# Mutating a nanobody against the selenium metabolism protein YedF

The target was YedF, a bacterial sulfurtransferase-like selenium metabolism protein.

Target sequence: MEKEKQSVVNITSDKMGRGDDDLGGILMQSFVNTLIKLDPIPSKIIFYNSAVTLCIESSPVVDSLKELENKGVELLICGTCADFFDIKDKIGAGTISNMYTILETLNSADRVITP

Starting nanobody, numbered sequentially rather than by an antibody scheme: QVQLQESGGGLVQAGGSLRLSCAASERTSNFYAVGWFRQGPGKEREFAAAISIFTGRTYYADSVKGRFTISRDNDKNTVYLQMNSLKPDDTAVYYCAASFDLEDLTDPEGYPSVYWGQGTQVTVSS

In silico complex, binder last:
């Protein structure tokens, strides 16, 4: 019996792509908002570096991230990154994780999408 | 290779103070966090304190809050643990620990990226 394939989204910045930062911010909002509509929906989303700032209560995408959580998507936030950006007490969606769990998640994924 | 060397341990009477130092080779500026663990007689090694080298933020176990203070040198090669109001229950081998990931130091065990010192004995007599 073939196991169900696991897609993981690896968000490495608060901006999608390199180039114009204002456009990159708009694209990241579009990416997260559109992600809710995928079928199959990814099983996990990883946030590290500046991407952790997407997960704070004041983020323009926090409601979409909460919706993804409500649909069963696990949101993993780099704890070192959250400490660096001083946002541990401001998390609105997702759970603080560590580098080992993040690497284990990436290593065991059937597909990794990096925007 | 990274080497961590503790110093400052010894014998002290209850109510006294000690200051532990942890010096690292050239690579301490590359670690994200440095901290202290301790292992008392017949006990498991436990977290005591940590400091983020980059940000200066500090973290403490409940058992030492208000009595212990972790700090860093401006040159960033030395981390200190100031231990005040010492109790016999603080008797332990104190280990310096360093990691590239803060969560490795705040979770009590087992992550492969923690670098350990050899330990320094602290004995608190009544």
């Amino acid at each position: 019996m073939e196991k169900e394939k696991q897609s993981v989204v690896n968000i490495t910045s608060d901006k999608m792509g390199r180039g114009d930062d204002d456009l990159g911010g708009i694209l990241m909002q579009s990416f997260v908002n559109t992600l809710i509509k995928l079928d199959p929906i990814p099983s996990k989303i990883i946030f590290y570096n500046s991407a952790v700032t997407l997960c704070i209560e004041s983020s323009p995408v926090v409601d979409s991230l909460k919706e993804l959580e409500n649909k069963g998507v696990e949101l993993l936030i780099c704890g070192t990154c959250a400490d660096f950006f001083d946002i541990k007490d401001k998390i609105g969606a997702g759970t603080i994780s560590n580098m080992y769990t993040i690497l284990e998640t990436l290593n065991s994924a059937d597909r990794v999408i990096t925007p | 290779q990274v080497q961590l060397q503790e110093s400052g341990g010894g014998l002290v009477q209850a109510g006294g103070s000690l200051r532990l130092s942890c010096a690292a080779s050239e690579r301490t500026s590359n670690f994200y966090a440095v901290g202290w663990f301790r292992q008392g007689p017949g006990k498991e090694r436990e977290f005591a304190a940590a400091i983020s080298i980059f940000t200066g933020r500090t973290y403490y176990a409940d058992s030492v809050k208000g009595r212990f203070t972790i700090s860093r040198d401006n040159d960033k090669n030395t981390v200190y643990l100031q231990m005040n109001s010492l109790k016999p229950d603080d008797t332990a081998v104190y280990y310096c620990a360093a990691s590239f990931d803060l969560e490795d130091l705040t979770d009590p065990e087992g992550y492969p990226s923690v670098y350990w010192g050899q330990g320094t004995q602290v004995t608190v007599s009544s």

Every structure and outcome here came from computation, and no binding was measured.

## Candidate 1

The first mutations to the starting nanobody, the initial parent, were Y to M at position 32, S to H at 52 and D to P at 101. Y32, in CDR1, lay against the target's helical T80, D83 and F84, hydrogen-bonding to D83 and the F84 backbone. S52, in CDR2, also bonded to D83, while D101, in CDR3, bonded to target T80 and the M99 backbone.

Predicted affinity fell sharply, and the nanobody could not be placed reliably. Losing hydroxyls near D83 and stiffening CDR3 with proline were both plausible causes.

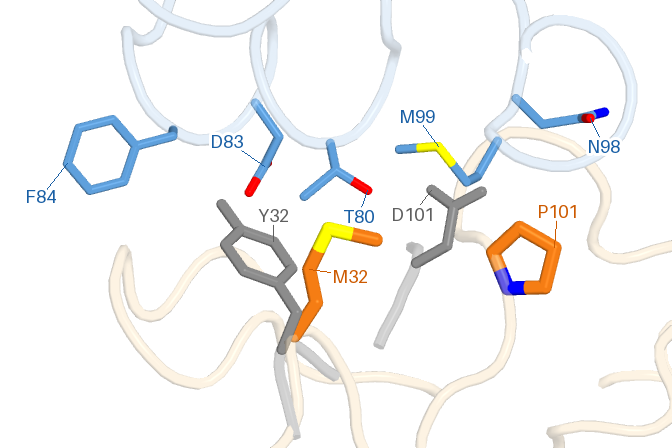
Y32M and D101P laid onto the parent's pose near target T80, D83, F84, N98 and M99, with old side chains gray, new ones orange and target residues blue. Dashes in these pictures mark polar contacts in a single prediction; the description keeps to bonds found in a majority of the models.

## Candidate 2

This candidate changed R to Y at position 57 and D to G at 101. R57 formed salt bridges with target D83 and D86 and hydrogen-bonded to the D83 backbone; D101 reached T80 and M99.

The modelled interaction became much weaker, with no dependable pose. Tyrosine cannot supply a positive charge to those aspartates, and glycine has no side chain to bond with, so either mutation could have contributed.

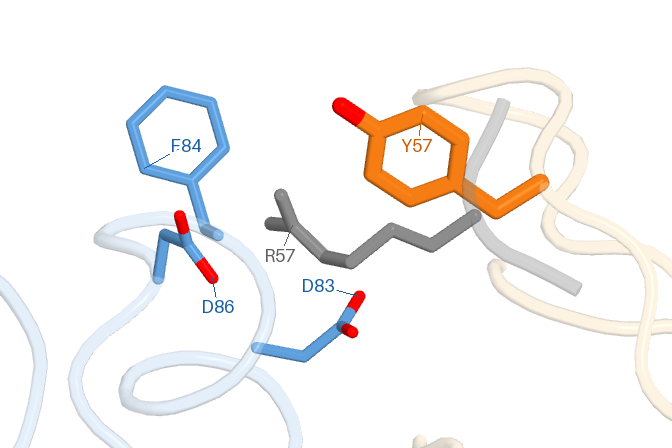
R57Y beside target D83, F84 and D86.

## Candidate 3

Next came Y to I at position 59 and Y to W at 111. Y59 hydrogen-bonded to target D83, and Y111 bonded to target N98 while resting against target Y100.

The candidate ranked far worse, and its placement was uncertain. Both mutations removed a hydroxyl, suggesting that hydrophobic bulk alone was a poor substitute in at least one place.

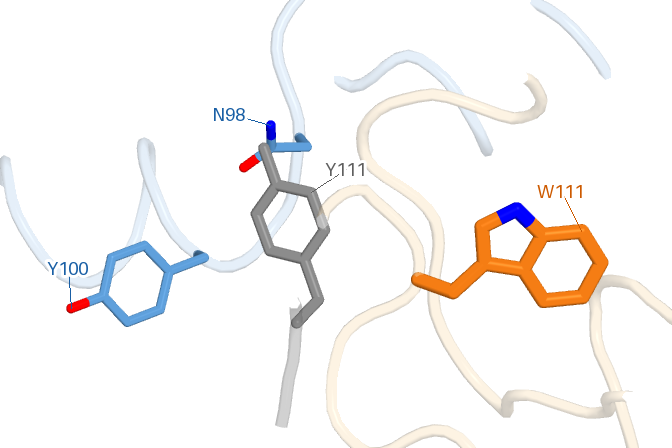
Y111W laid onto the parent's pose near target N98 and Y100.

## Candidate 4

The mutations were Y to F at position 32 and L to V at 102. Y32 bonded to target D83 and F84; L102 leaned on D83 and hydrogen-bonded to T80 through its own backbone.

Predicted affinity decreased, and no trustworthy complex emerged. Phenylalanine keeps the ring but drops the hydroxyl, while valine is shorter and branches nearer the backbone. Even conservative swaps can remove what an interface uses.

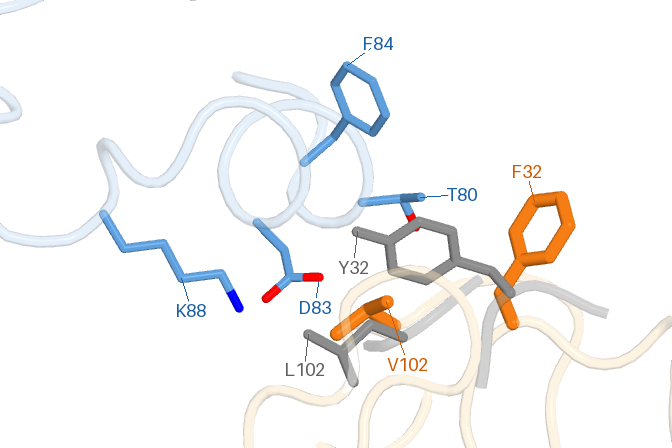
L102V and Y32F near target T80, D83, F84 and K88.

## Candidate 5

This one combined Y to F at position 59, F to V at 100 and E to N at 103. Y59 bonded to target D83, and the binder's F100 only grazed T80. E103 lay against target G79, I96 and N98 and formed a salt bridge with K88.

The modelled interaction got weaker, leaving the pose unresolved. Asparagine is shorter than glutamate and neutral, so it probably served K88 poorly, though the missing Y59 hydroxyl may also have mattered.

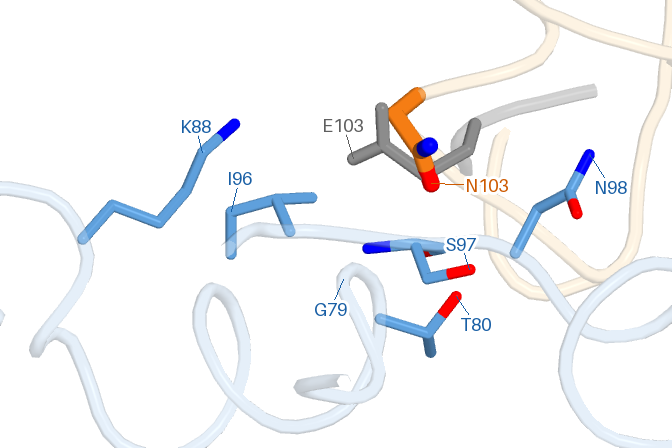
E103N among target G79, T80, K88, I96, S97 and N98.

## Candidate 6

The changes were F to H at position 54, T to R at 55 and G to F at 110. F54 and T55 both rested on target F84, whereas G110 had no lasting contact.

Predicted affinity rose, and this candidate became the parent. H54 made no persistent contact, but R55 lay against F84 and hydrogen-bonded to its backbone, and F110 settled against target N98. Arginine's long chain can cover a ring while its tip donates to a carbonyl. That bond and the added surface at 110 may have outweighed the lost F54 contact.

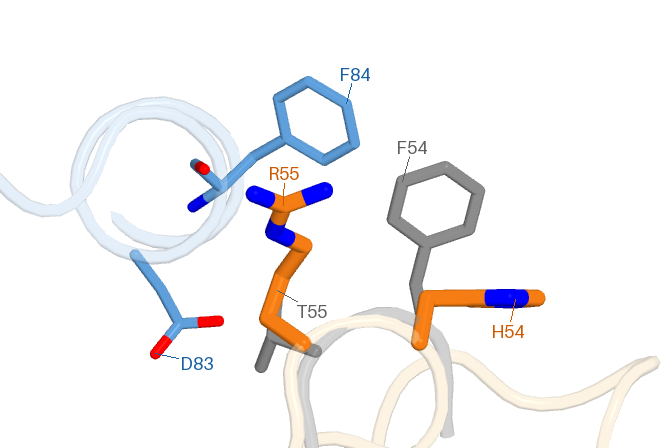
T55R and F54H beside target D83 and F84.

## Candidate 7

The new parent received Y to E at position 32, L to F at 102 and F to A at 110. Y32 and L102 engaged the target helix around T80 and D83, and F110 covered N98.

This candidate ranked worse. The pose shifted: E32 lost steady contact, F102 only brushed T80, and A110 touched target Y100. R55 gained a salt bridge to D83 but lost its F84 bond, while the S52 bond to D83 and the R57 bridge to D86 disappeared. Placing glutamate near the acidic D83 may have encouraged the rearrangement.

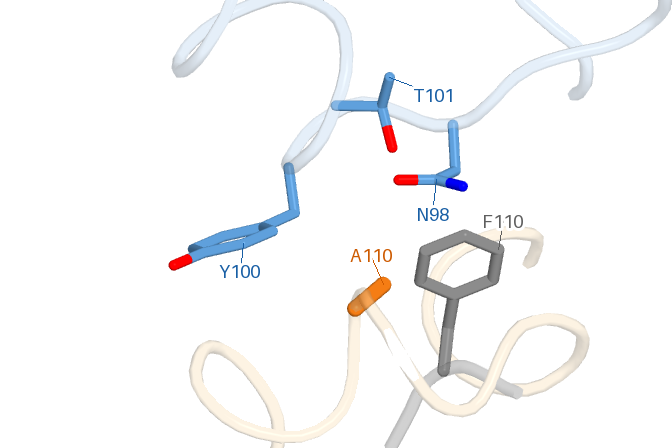
F110A near target N98, Y100 and T101.

## Candidate 8

Here the mutations were S to L at position 52, R to G at 55 and E to Q at 103. These residues bonded to target D83, the F84 backbone and K88, respectively.

A large decrease in predicted affinity followed, without a credible pose. Leucine and glycine offer no side-chain hydrogen bonds, and glutamine keeps glutamate's reach without its charge. The combined loss of polar anchors was the likely problem.

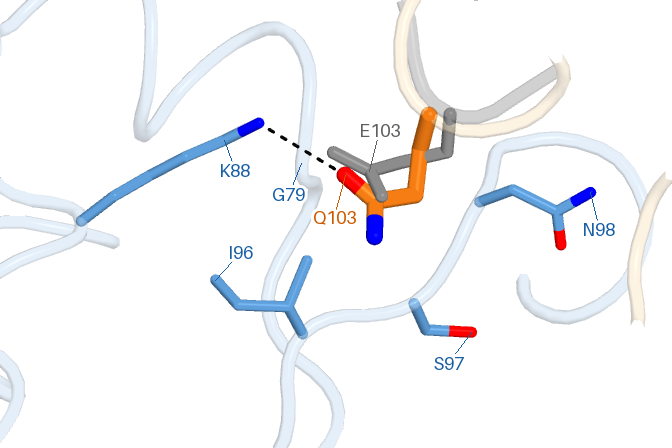
E103Q near target G79, K88, I96, S97 and N98.

## Candidate 9

Neighbouring residues changed together: D to S at position 101 and L to I at 102. D101 bonded to target T80 and M99, and L102 contacted T80 and D83.

Predicted affinity fell. I102 preserved leucine's contacts, but S101 barely reached T80. E103 gained hydrogen bonds to T80 while giving up target K88 and I96. The mutations seem to have redirected this neighbour, trading away a useful salt bridge.

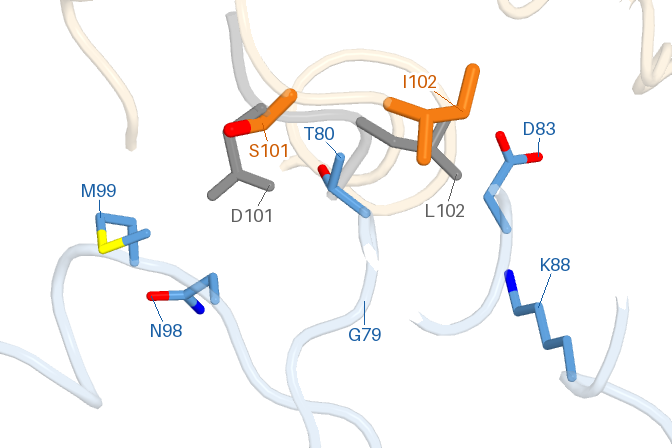
L102I and D101S near target G79, T80, D83, K88, N98 and M99.

## Candidate 10

This candidate carried T to I at position 28, F to T at 100 and P to Y at 112. Neither T28 nor P112 touched the target consistently, and F100 skimmed T80.

The modelled interaction got stronger, making this the parent. Y112 now lay against target Y100, while I28 stayed clear and T100 remained marginal. Y32 regained contact with F84, although D101 lost its T80 bond and E103 left N98. The new aromatic pairing was the most visible explanation, but it was not tested alone.

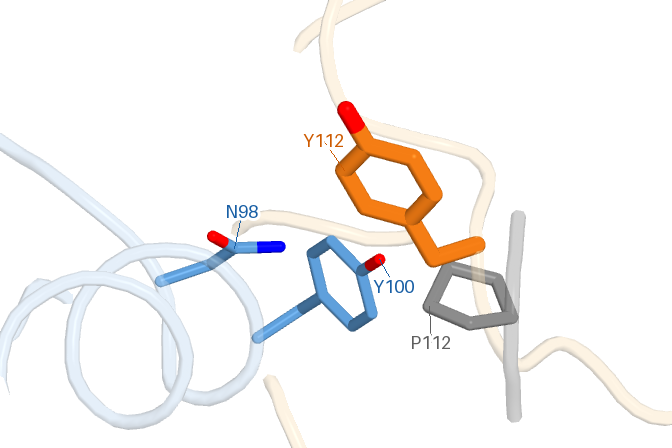
P112Y beside target N98 and Y100.

## Candidate 11

The next set was R to D at position 57, E to W at 103 and Y to T at 112. R57 bridged to target D83 and D86, E103 bridged to K88, and Y112 rested on target Y100.

Predicted affinity decreased steeply, and the model found no convincing arrangement. Aspartate would face like charges, tryptophan could not replace a salt bridge, and threonine offered much less surface. Any of these could have hurt.

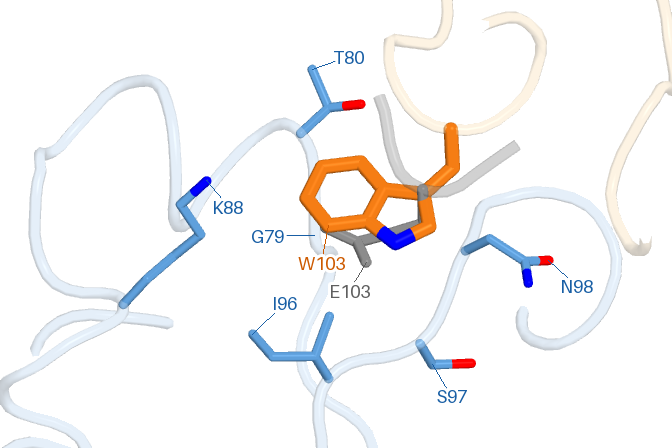
E103W among target G79, T80, K88, I96, S97 and N98.

## Candidate 12

The mutations were Y to K at position 32 and L to F at 102, both at residues touching target T80 and D83.

The candidate ranked far worse and could not be positioned with confidence. Lysine might seem a natural partner for D83, but it lacks tyrosine's flat surface for the helix. The larger phenylalanine may also have crowded the site.

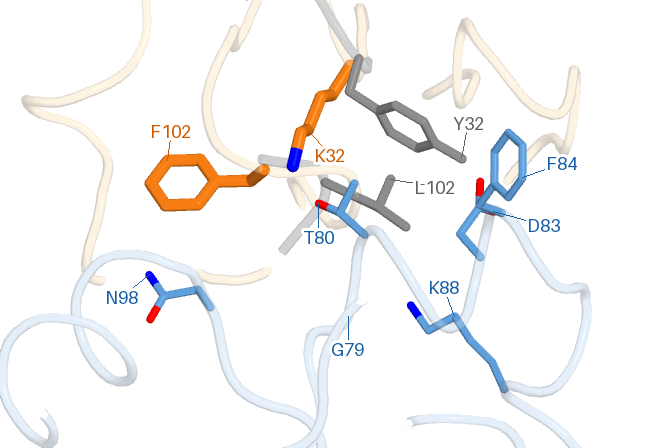
L102F and Y32K laid onto the parent's pose near target G79, T80, D83, F84, K88 and N98.

## Candidate 13

This pair was Y to V at position 32 and Y to F at 59. Both tyrosines hydrogen-bonded to target D83, and Y32 also contacted T80 and F84.

The modelled interaction weakened. V32 retained only T80, and F59 made glancing contact with D83 and K88. E103 recovered target N98, but R57 lost its bond to the D83 backbone and its close fit against D86. Removing the hydroxyls apparently loosened the surrounding network too.

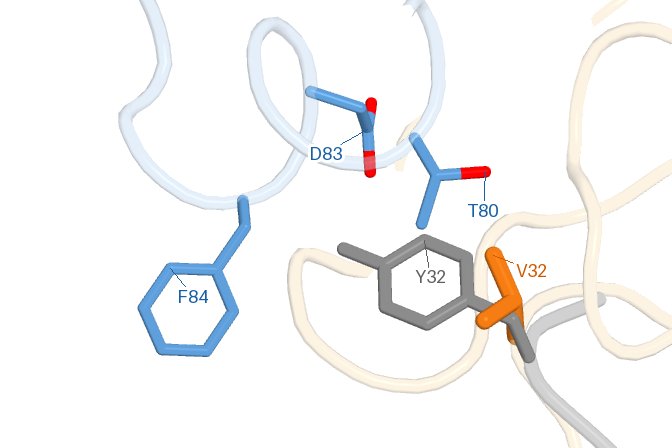
Y32V near target T80, D83 and F84.

## Candidate 14

The changes were T to H at position 100 and D to N at 107. The binder's T100 scarcely touched target T80, and D107 had no stable contact.

Predicted affinity increased, and both mutations passed into the new parent. H100 still only grazed T80 and N107 made no steady contact, so the contacts did not explain the gain. An effect on CDR3 shape or overall charge was possible.

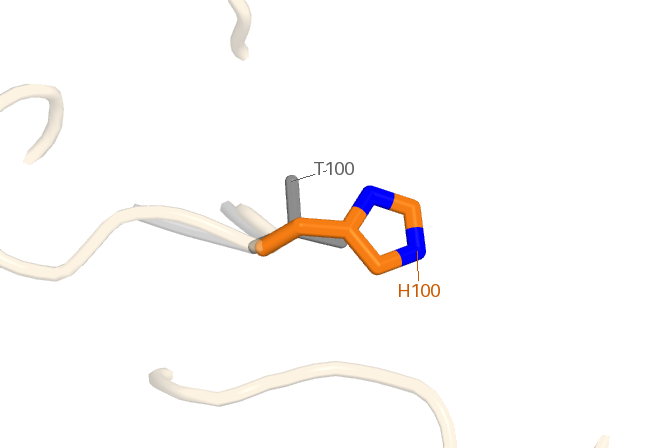
T100H, with no target residue close enough to be drawn.

## Candidate 15

This candidate combined S to P at position 52, E to I at 103 and D to S at 104. S52 bonded to target D83, E103 paired with K88, and D104 hydrogen-bonded to N98 in this parent.

Predicted affinity fell a long way, with no reliable pose. Proline and isoleucine could not reproduce the polar side-chain contacts, and serine may have been too short for N98.

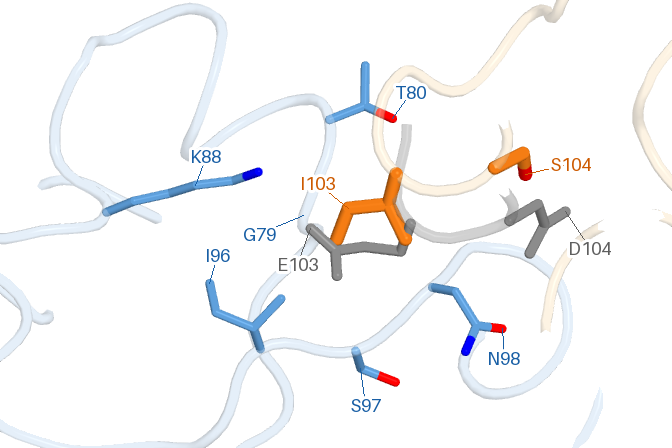
E103I and D104S near target G79, T80, K88, I96, S97 and N98.

## Candidate 16

The mutations were Y to K at position 32, R to H at 57 and L to N at 102. All the original residues converged on target D83, with R57 also reaching D86.

The modelled interaction was far weaker and its geometry uncertain. Histidine is shorter than arginine and mostly neutral, so it probably could not span the aspartates. Losing the tyrosine and leucine surfaces may have compounded this.

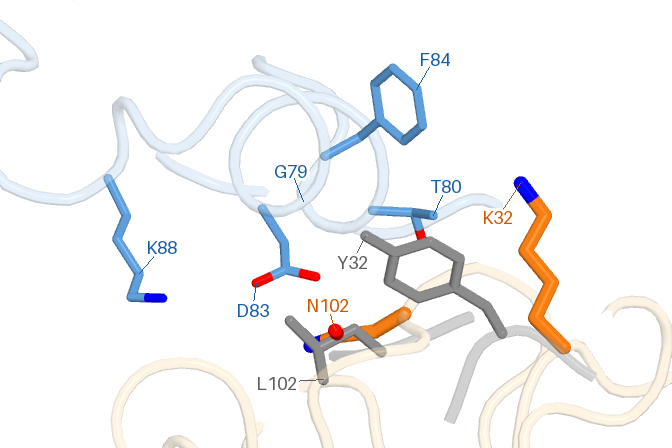
Y32K and L102N near target G79, T80, D83, F84 and K88.

## Candidate 17

CDR3 received H to Y at position 100, D to R at 101 and Y to W at 112. H100 brushed target T80, D101 touched N98 and bonded to the M99 backbone, and Y112 lay against target Y100.

It ranked far worse, and no pose was well supported. Arginine could not replace aspartate as a hydrogen-bond acceptor, and enlarging all these side chains may have overfilled the interface.

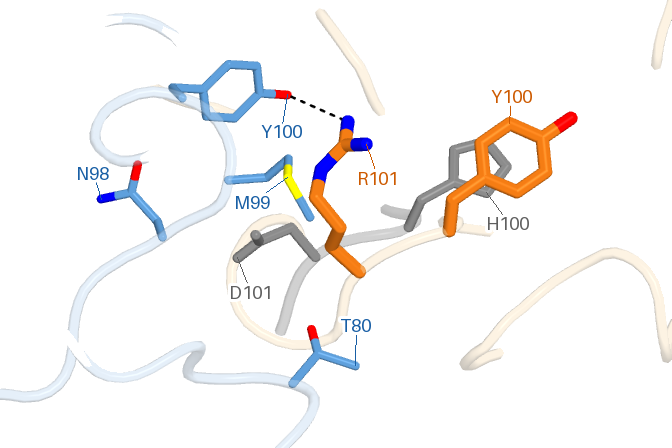
D101R and H100Y in the binder, near target T80, N98, M99 and Y100.

## The best design

Candidate 14 was best overall, ranking far better than the start with a confidently predicted interface. It carried I28, H54, R55, H100, N107, F110 and Y112.

Final sequence: QVQLQESGGGLVQAGGSLRLSCAASERISNFYAVGWFRQGPGKEREFAAAISIHRGRTYYADSVKGRFTISRDNDKNTVYLQMNSLKPDDTAVYYCAASHDLEDLTNPEFYYSVYWGQGTQVTVSS

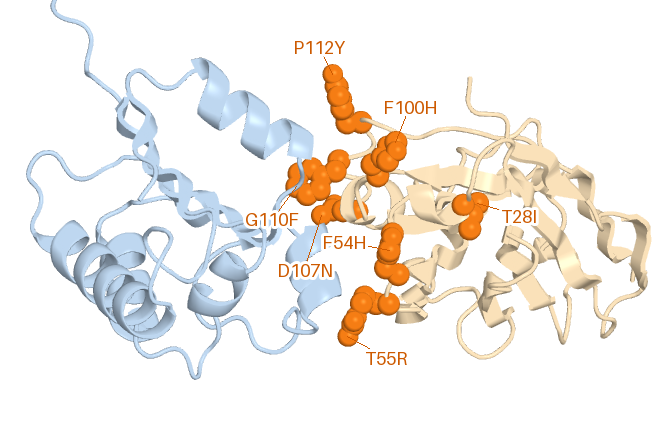
The final complex, with the target pale blue, the binder pale orange and side chains differing from the start as orange spheres.

## What the predictions favor against YedF

The predictions favored surrounding target D83 with hydrogen-bond donors: the hydroxyls of binder Y32, S52 and Y59, plus the long, positive R57, which also reached D86. Binder Y32 and R55 covered target F84 and bonded to its backbone.

In CDR3, they favored a short acid at 101 for the target's M99 backbone, leucine at 102 against T80 and D83, and glutamate at 103 for K88. D104 supplied a hydrogen bond to target N98. Aromatic side chains at 110 and 112 extended the interface over target S97, N98 and Y100.

The changes to avoid were stripping donors from around D83, putting acids near it, removing the charge at 57 or 103, and adding bulk at 101 through 103. Because mutations always came in groups, these preferences remain inferences about individual positions.